Fitting a nanobody to a polyketide cyclase

The surface this nanobody covers, on a polyketide cyclase from Eubacteriales, is made of one face of a helix, a short stretch of strand and parts of two loops. It mixes aromatic and other nonpolar side chains with polar and charged ones.

The target sequence: MIVLEIDSVKEFMQHMFQGSMFDRFHLRSCEVTTFATFHIDGRCFDDWFDSDEKRTDETGLVTWNMMKTFVFSWIKGNKVPQKMLFDFCHYMPNGDVGSIQIRYEKEKLQFVTGYMQKEFSLDKKGQEAWDDNCLQFIKKHEIISTQL

The starting nanobody (VHH): EVQLVESGGRLVRTGGSLRLSCAASGSTISGYPVGWFRQAPGKEREVVALISSSGDWTWHADFVKGRFTISRDNAKNTVYLQMNSLKPEDTAVYYCAAGFFYYIFDYWGQGTQVTVSS

Modelled complex:
């Protein structure tokens, strides 16, 4: 697990909502608190879609691309949310799950990595690779951060 | 922008060996995880093997485990797939792909044909 404090909240939010940085990640949950608390549980109900709509995704989860316009409508404007939590994930072929949590509170924005092994193992190479992938991902988007 | 070109695909006999190469140009591949995929005629593309940007983490599909080995040489900007004990069901077009996260590959090669004869 690594924790990055993001220097520019505004620039990071532009990557999430106006760019495509997280578009292909699955969303396990989203919580945004403004005048109320809004919550998405991330579940995708395939029966909603017409039979001619192709879905190859077996995770049962929505993607950020599917949800970001709806979530943006909760936060757009001049007021800053009291709290935001986004739980992005990516399923590995071996059944492990890499995660990125975006945590915003009290004017601080954190990028927090996580890794869940499908089967218990003392081998941490998968977790270490995930954390390195996340660091390089931040670097590619030229996002300034401080590792805590 | 990374451009990927696979090479090394050819006709081999059952039980033979072959090494595929995925050469990158335009940018270094050293910052990217890489995967090998294959697609047989009439079948969906399937993941064969994955390697982390450093090479320290690898994963191989069960149907190739013990027979195929993914590796990389970041100094040569190249990823390899060593294929041993080849079977006719390994016949497919093999693709390499790169991106920061597995299943989220931004760059794909054009493919190289591997044919395994009885």
């Amino acid at each position: 697990m690594i924790v990055l404090e993001i220097d520019s909240v505004k620039e990071f939010m532009q990557h999430m909502f106006q760019g495509s940085m997280f578009d292909r990640f699955h969303l396990r949950s989203c919580e945004v608190t403004t005048f109320a608390t809004f919550h998405i549980d991330g579940r995708c109900f395939d029966d909603w879609f017409d039979s001619d709509e192709k879905r190859t995704d077996e995770t049962g989860l929505v993607t950020w691309n599917m949800m970001k316009t709806f979530v943006f409508s909760w936060i757009k404007g001049n007021k800053v949310p009291q709290k935001m939590l986004f739980d992005f994930c990516h399923y590995m072929p071996n059944g492990d799950v890499g995660s990125i949590q975006i945590r915003y509170e009290k004017e601080k924005l954190q990028f927090v990595t996580g890794y869940m092994q499908k089967e218990f193992s003392l081998d941490k190479k998968g977790q270490e690779a995930w954390d390195d992938n996340c660091l390089q991902f931040i670097k590619k988007h030229e996002i300034i951060s401080t590792q805590l | 922008e990374v451009q990927l070109v696979e090479s090394g695909g050819r006709l081999v006999r059952t039980g033979g060996s072959l090494r595929l190469s995925c050469a990158a140009s335009g940018s270094t591949i050293s910052g990217y995880p890489v995967g090998w995929f294959r697609q047989a005629p009439g079948k969906e593309r399937e993941v064969v093997a994955l390697i982390s940007s450093s090479g320290d983490w690898t994963w191989h599909a069960d149907f190739v485990k013990g027979r195929f080995t993914i590796s990389r040489d970041n100094a040569k900007n190249t990823v390899y797939l060593q294929m041993n004990s080849l079977k006719p069901e390994d016949t497919a077009v093999y693709y390499c792909a790169a991106g920061f996260f597995y299943y989220i590959f931004d760059y794909w090669g054009q493919g190289t044909q591997v044919t395994v004869s009885s």

Residues are numbered sequentially along each chain, so the nanobody's positions follow no antibody numbering scheme. Every structure here is modelled and every binding outcome computed, with nothing measured. Each mutant is made from, and compared with, the best design so far, called the parent sequence.

Mutant 1. Two mutations come together: S to Q at position 52, in CDR2, and D to R at position 106, in CDR3. The serine only grazes the target's A129, while the aspartate forms a salt bridge with the target's R24. This mutant is one to drop, as it is predicted to bind worse. The modelling cannot place it on the target with confidence, so there are no new contacts to read. Putting a positive charge opposite R24 is a plausible cause, but the longer side chain at 52 could also be responsible.

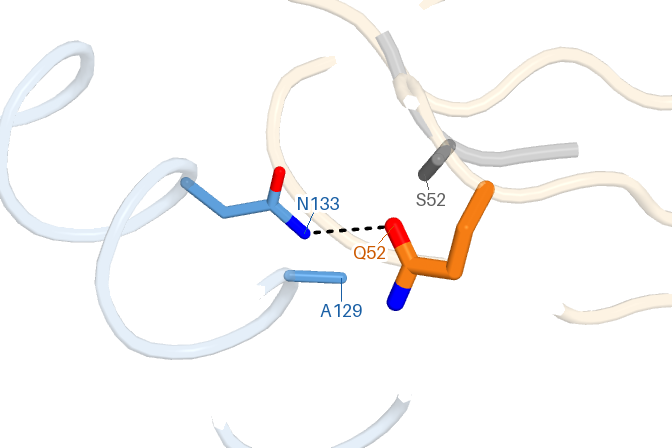
S to Q at position 52, with the old side chain in gray, the new one in orange and the target's A129 and N133 in blue. Dashes in these pictures mark polar contacts in a single prediction; the description keeps to bonds found in a majority of the models.

Mutant 2. The mutation is Y to S at position 103, in CDR3, where the tyrosine rests against the target's H90 and P93. Set against the parent sequence, the mutant has the advantage in predicted binding, and it becomes the new parent. The serine makes a hydrogen bond to H90. Next door, the binder's Y102 gives up its backbone hydrogen bond to H90 and instead touches and hydrogen-bonds to the target's N133, while the binder's F101 loses contact with the target's C134. A small polar group may suit the histidine better than a bulky ring does, and may let the loop settle differently.

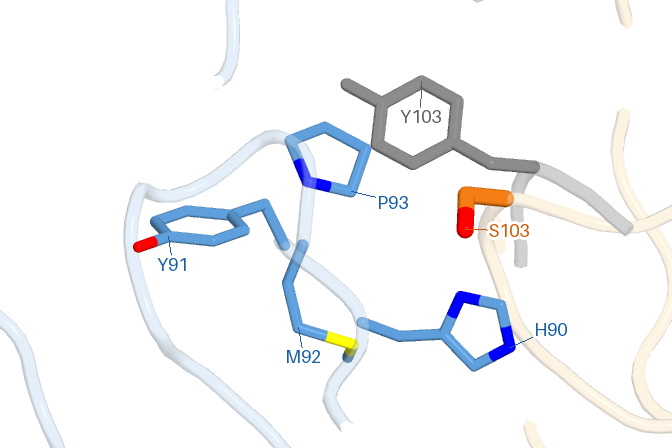
Y to S at position 103, beside the target's H90, Y91, M92 and P93.

Mutant 3. Next is Y to E at position 102, also in CDR3. This tyrosine lies against the target's M92 and N133 and hydrogen-bonds to the latter. If the mutation were made, binding would probably be compromised, so the parent sequence stays. The glutamate keeps none of those contacts and makes only a backbone hydrogen bond to the target's H90, although the binder's I104 picks up the target's F25. A charged, flexible side chain is likely a poor substitute for a ring covering a methionine.

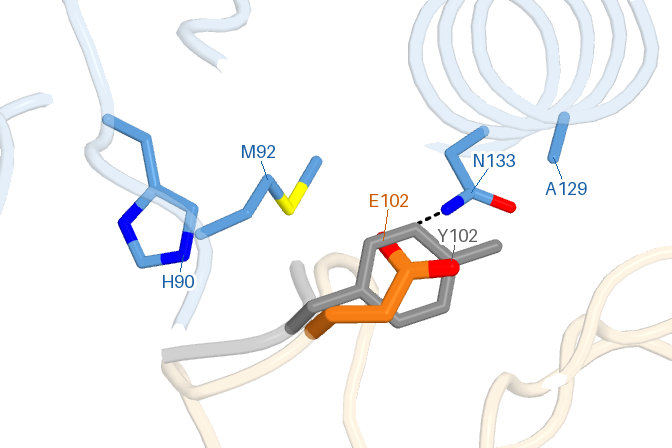
Y to E at position 102, with the target's H90, M92, A129 and N133.

Mutant 4. In CDR2, S to T at position 53 replaces a serine that, in the current parent, just brushes the target's N133. All told, the mutant is predicted to bind about the same, and it is not carried forward. The threonine hydrogen-bonds to the target's D132. Serine makes that same bond in the starting model, which suggests that either hydroxyl can serve and the extra methyl group adds little.

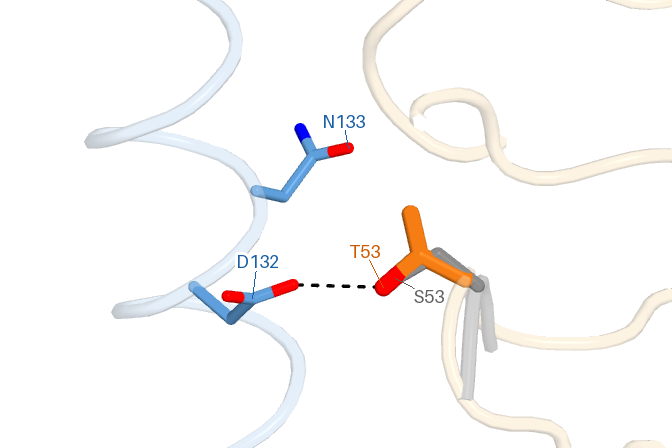
S to T at position 53, near the target's D132 and N133.

Mutant 5. The mutation F to M at position 105 alters a CDR3 residue that has only a glancing contact with the target's R24. The methionine form of the binder is predicted to grip the target more tightly, and it takes over as the parent sequence. Its contact with R24 is just as faint, so the contacts do not explain the gain. A more flexible side chain might help the loop arrange itself, but that is conjecture.

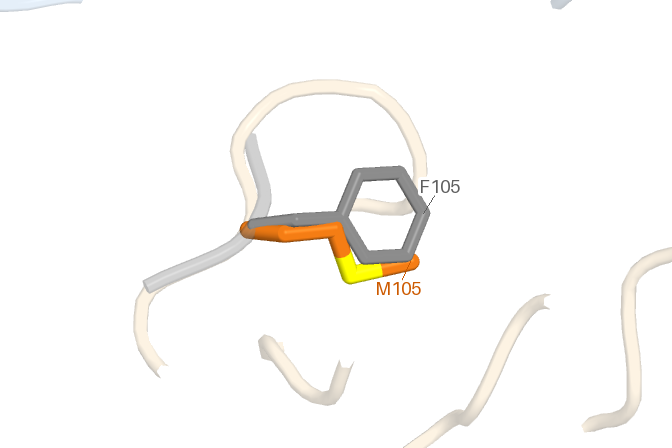
F to M at position 105, with no target residue close enough to be drawn.

Mutant 6. This mutant pairs P to L at position 33, in CDR1, with D to S at position 56, in CDR2. The proline sits against the target's N133, and the aspartate is at the edge of contact with the target's K125. In terms of predicted binding, the pair is an improvement over the parent sequence, and both mutations are kept. L33 only skims N133, and S56 remains marginal to K125. The new contacts appear in CDR3, where Y102 now leans on the target's H90 and P93, and I104 gains a backbone hydrogen bond to the target's R24. The benefit may therefore be indirect, and it cannot be assigned to either mutation alone.

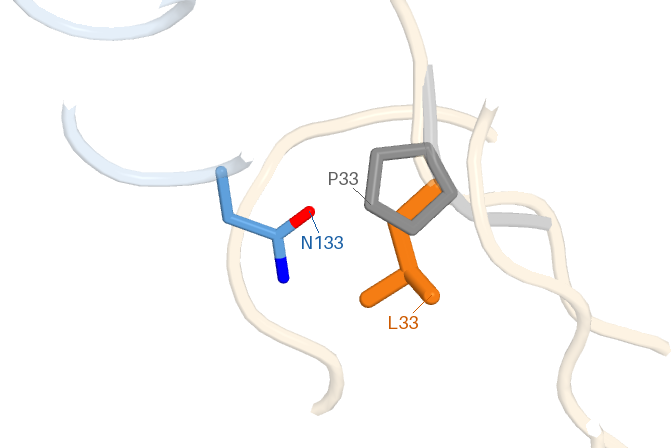
P to L at position 33, next to the target's N133.

Mutant 7. The mutation is W to S at position 57, in CDR2. The tryptophan touches M92 on the target's strand and K125, G126 and A129 on its helix. This one is dropped, with predicted binding far worse than the parent's. The serine hardly reaches K125 and misses the other residues altogether. The likely cost is the loss of a broad, flat surface spanning strand and helix.

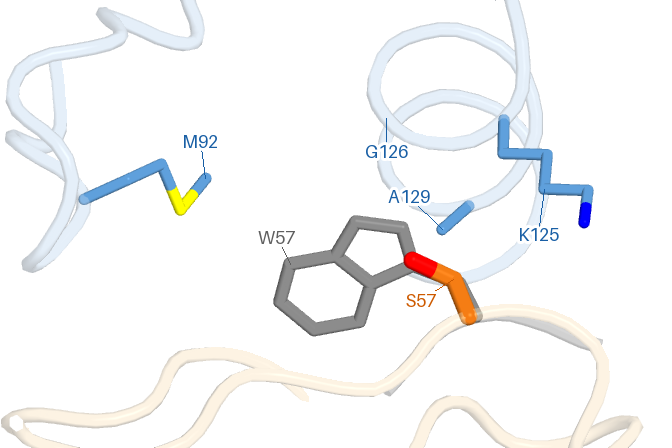
W to S at position 57, with the target's M92, K125, G126 and A129.

Mutant 8. W to L at position 57 puts a branched, hydrophobic side chain in place of the same tryptophan, which covers the target's M92, K125, G126 and A129. In computed binding, the advantage goes to the parent sequence by a wide margin, and the mutant is set aside. The leucine retains only the contact with K125. Hydrophobic character alone seems insufficient here, probably because leucine lacks the reach and flat shape of the double ring.

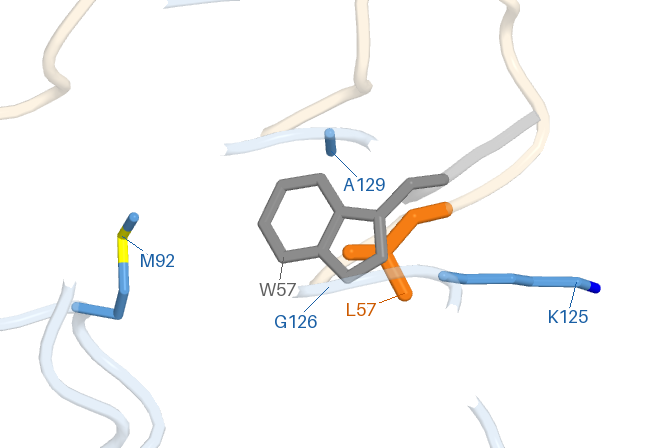
W to L at position 57, facing the target's M92, K125, G126 and A129.

Mutant 9. W to A at position 57 leaves a methyl group where the ring meets the target's M92 and the helix. If this mutation were made, binding would be expected to suffer severely, so the tryptophan stays. The alanine touches just the target's K125. Elsewhere, the binder's V47 meets the target's P93, and the binder's W59 reaches the target's M92 and hydrogen-bonds to its Y115, while the binder's I104 loses its backbone bond to the target's R24. These rearranged contacts apparently cannot make up for the missing ring.

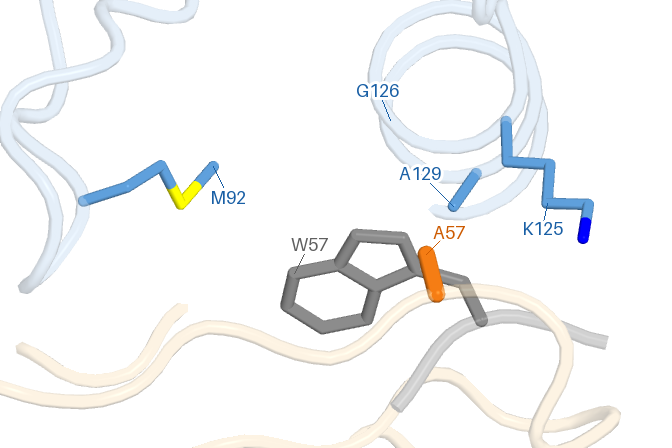
W to A at position 57, alongside the target's M92, K125, G126 and A129.

Mutant 10. Here G to I at position 31, in CDR1, comes with I to M at position 104, in CDR3. The glycine scarcely meets the target's Q136. The isoleucine at 104 lies against the target's R24 and F25 and makes a backbone hydrogen bond to R24. All told, the double mutant is predicted to bind more strongly, and it becomes the parent sequence. I31 now rests on Q136, and M104 keeps its predecessor's contacts while extending to the target's H90. Both mutations add contact, so either or both could account for the gain.

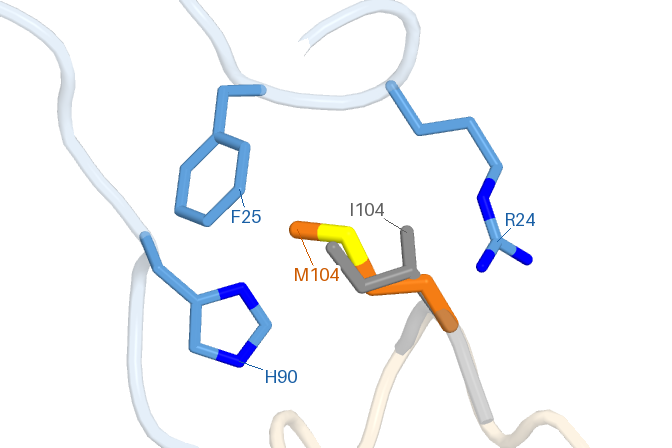
I to M at position 104, with the target's R24, F25 and H90.

Mutant 11. I to N at position 31 swaps the nonpolar side chain resting on the target's Q136 for a polar one of similar size. The asparagine form is modelled as gripping the target about as tightly, and the parent sequence is unchanged. Asparagine also sits against Q136, which suggests that this contact does not depend on a hydrophobic partner.

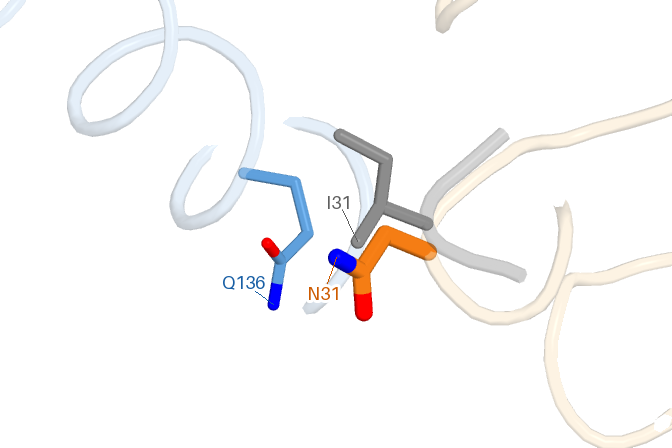
I to N at position 31, beside the target's Q136.

Mutant 12. I to V at position 31 shortens the side chain touching the target's Q136 by one carbon. In terms of predicted binding, it is neither a gain nor a loss, and the isoleucine is retained. Valine still reaches Q136, so the extra carbon appears to contribute little.

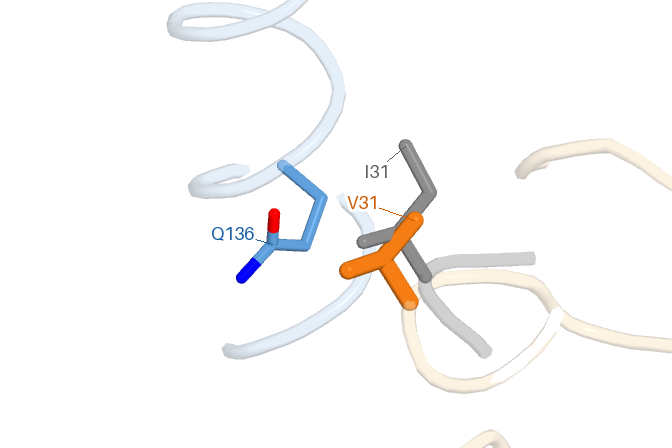
I to V at position 31, near the target's Q136.

Mutant 13. This mutant combines W to S at position 57 with M to Q at position 104. The tryptophan covers the target's M92, K125, G126 and A129, and the methionine touches its R24, F25 and H90, with a backbone hydrogen bond to R24. The mutant is discarded, since it is predicted to bind far worse. S57 holds on to K125 alone. Q104 keeps its contacts with R24 and adds a hydrogen bond to that residue's backbone, but lets go of F25 and H90. The binder's W59 also loses the target's N94. Serine at 57 causes a large predicted loss by itself in mutant 7, so it could explain this result, leaving the glutamine's effect unknown.

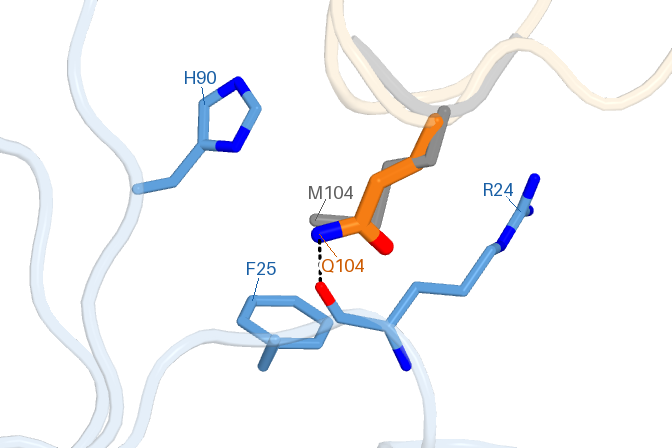
M to Q at position 104, with the target's R24, F25 and H90.

Mutant 14. Both mutations are in CDR2: S to T at position 52 and W to Y at position 59. The serine grazes the target's A129, and the tryptophan lies over the target's loop residues P93 and N94. Compared for predicted binding, the parent sequence has the advantage and remains in place. T52 makes fuller contact with A129, and Y59 still touches P93 and N94, so the contacts offer no clear explanation. The smaller ring may cover the loop less well, or position 52 may have little room for anything larger than serine.

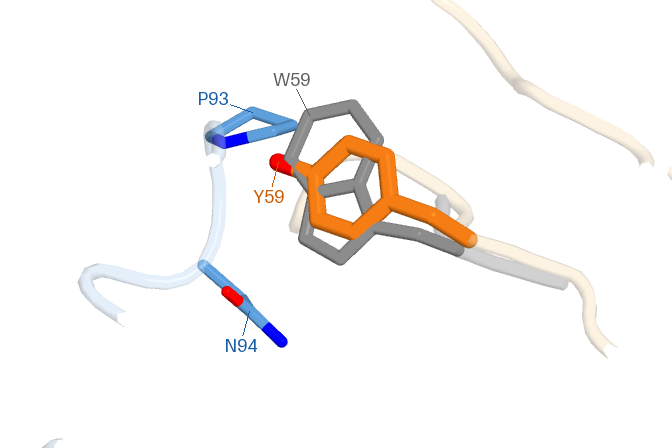
W to Y at position 59, next to the target's P93 and N94.

Mutant 15. I to A at position 31 trims the side chain on the target's Q136 to a single methyl group. If this mutation were made, binding would probably be much the same, and the parent sequence stands. Even alanine maintains the contact with Q136. Together with the asparagine and valine results, this suggests that neither bulk nor polarity matters much across the range tried.

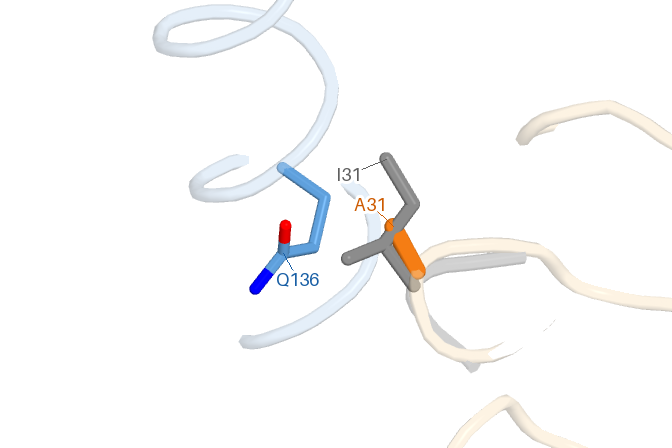
I to A at position 31, with the target's Q136.

The best design overall is mutant 10, which has a confidently modelled interface and is predicted to bind far better than the starting nanobody. It carries G to I at position 31, P to L at 33, D to S at 56, Y to S at 103, I to M at 104 and F to M at 105.

Its sequence: EVQLVESGGRLVRTGGSLRLSCAASGSTISIYLVGWFRQAPGKEREVVALISSSGSWTWHADFVKGRFTISRDNAKNTVYLQMNSLKPEDTAVYYCAAGFFYSMMDYWGQGTQVTVSS

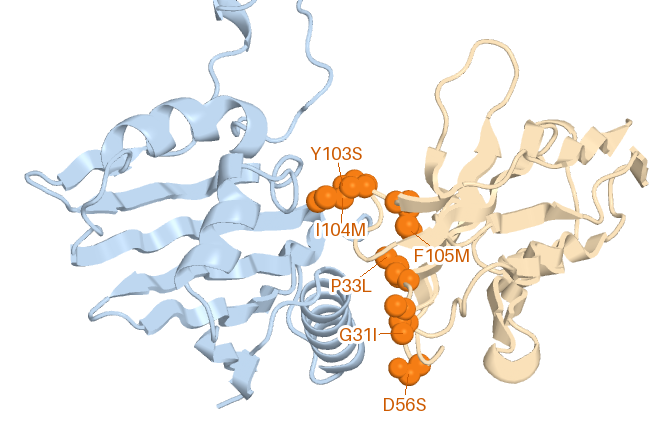
The whole final complex, with the target in pale blue, the binder in pale orange and the side chains that differ from the start as orange spheres.

So what does this target want from a binder? The predictions most clearly favor tryptophan at position 57, spanning the target's M92 and the helix. They also favor tyrosine over glutamate at 102, where the ring ends up against the target's H90, M92 and P93. Beside it they prefer a small hydrogen-bonding serine at 103, and at 105 they prefer methionine to phenylalanine for reasons the contacts do not show. Methionine at 104, reaching the target's R24, F25 and H90, is favored only as half of a pair, as are L33 and S56. Position 31 accepts I, N, V or A, and position 53 takes S or T for a hydrogen bond to the target's D132.

The rest of the modelled interface is never tested in isolation. The binder's F100 lies along the target's helix at Q136, F137 and K140, and its F101 sits among the target's F25, H90, W130 and F137, both settings that suit an aromatic ring. The binder's L50 and W59 cover the target's P93, and its D106 pairs with the target's R24.

Above all, the predictions argue against shrinking position 57, even to another hydrophobic residue, and they also disfavor glutamate at 102 and the bulky tyrosine at 103. More tentatively, because the evidence comes from double mutants, they favor keeping the small serine at 52, the tryptophan at 59 and the negative charge at 106.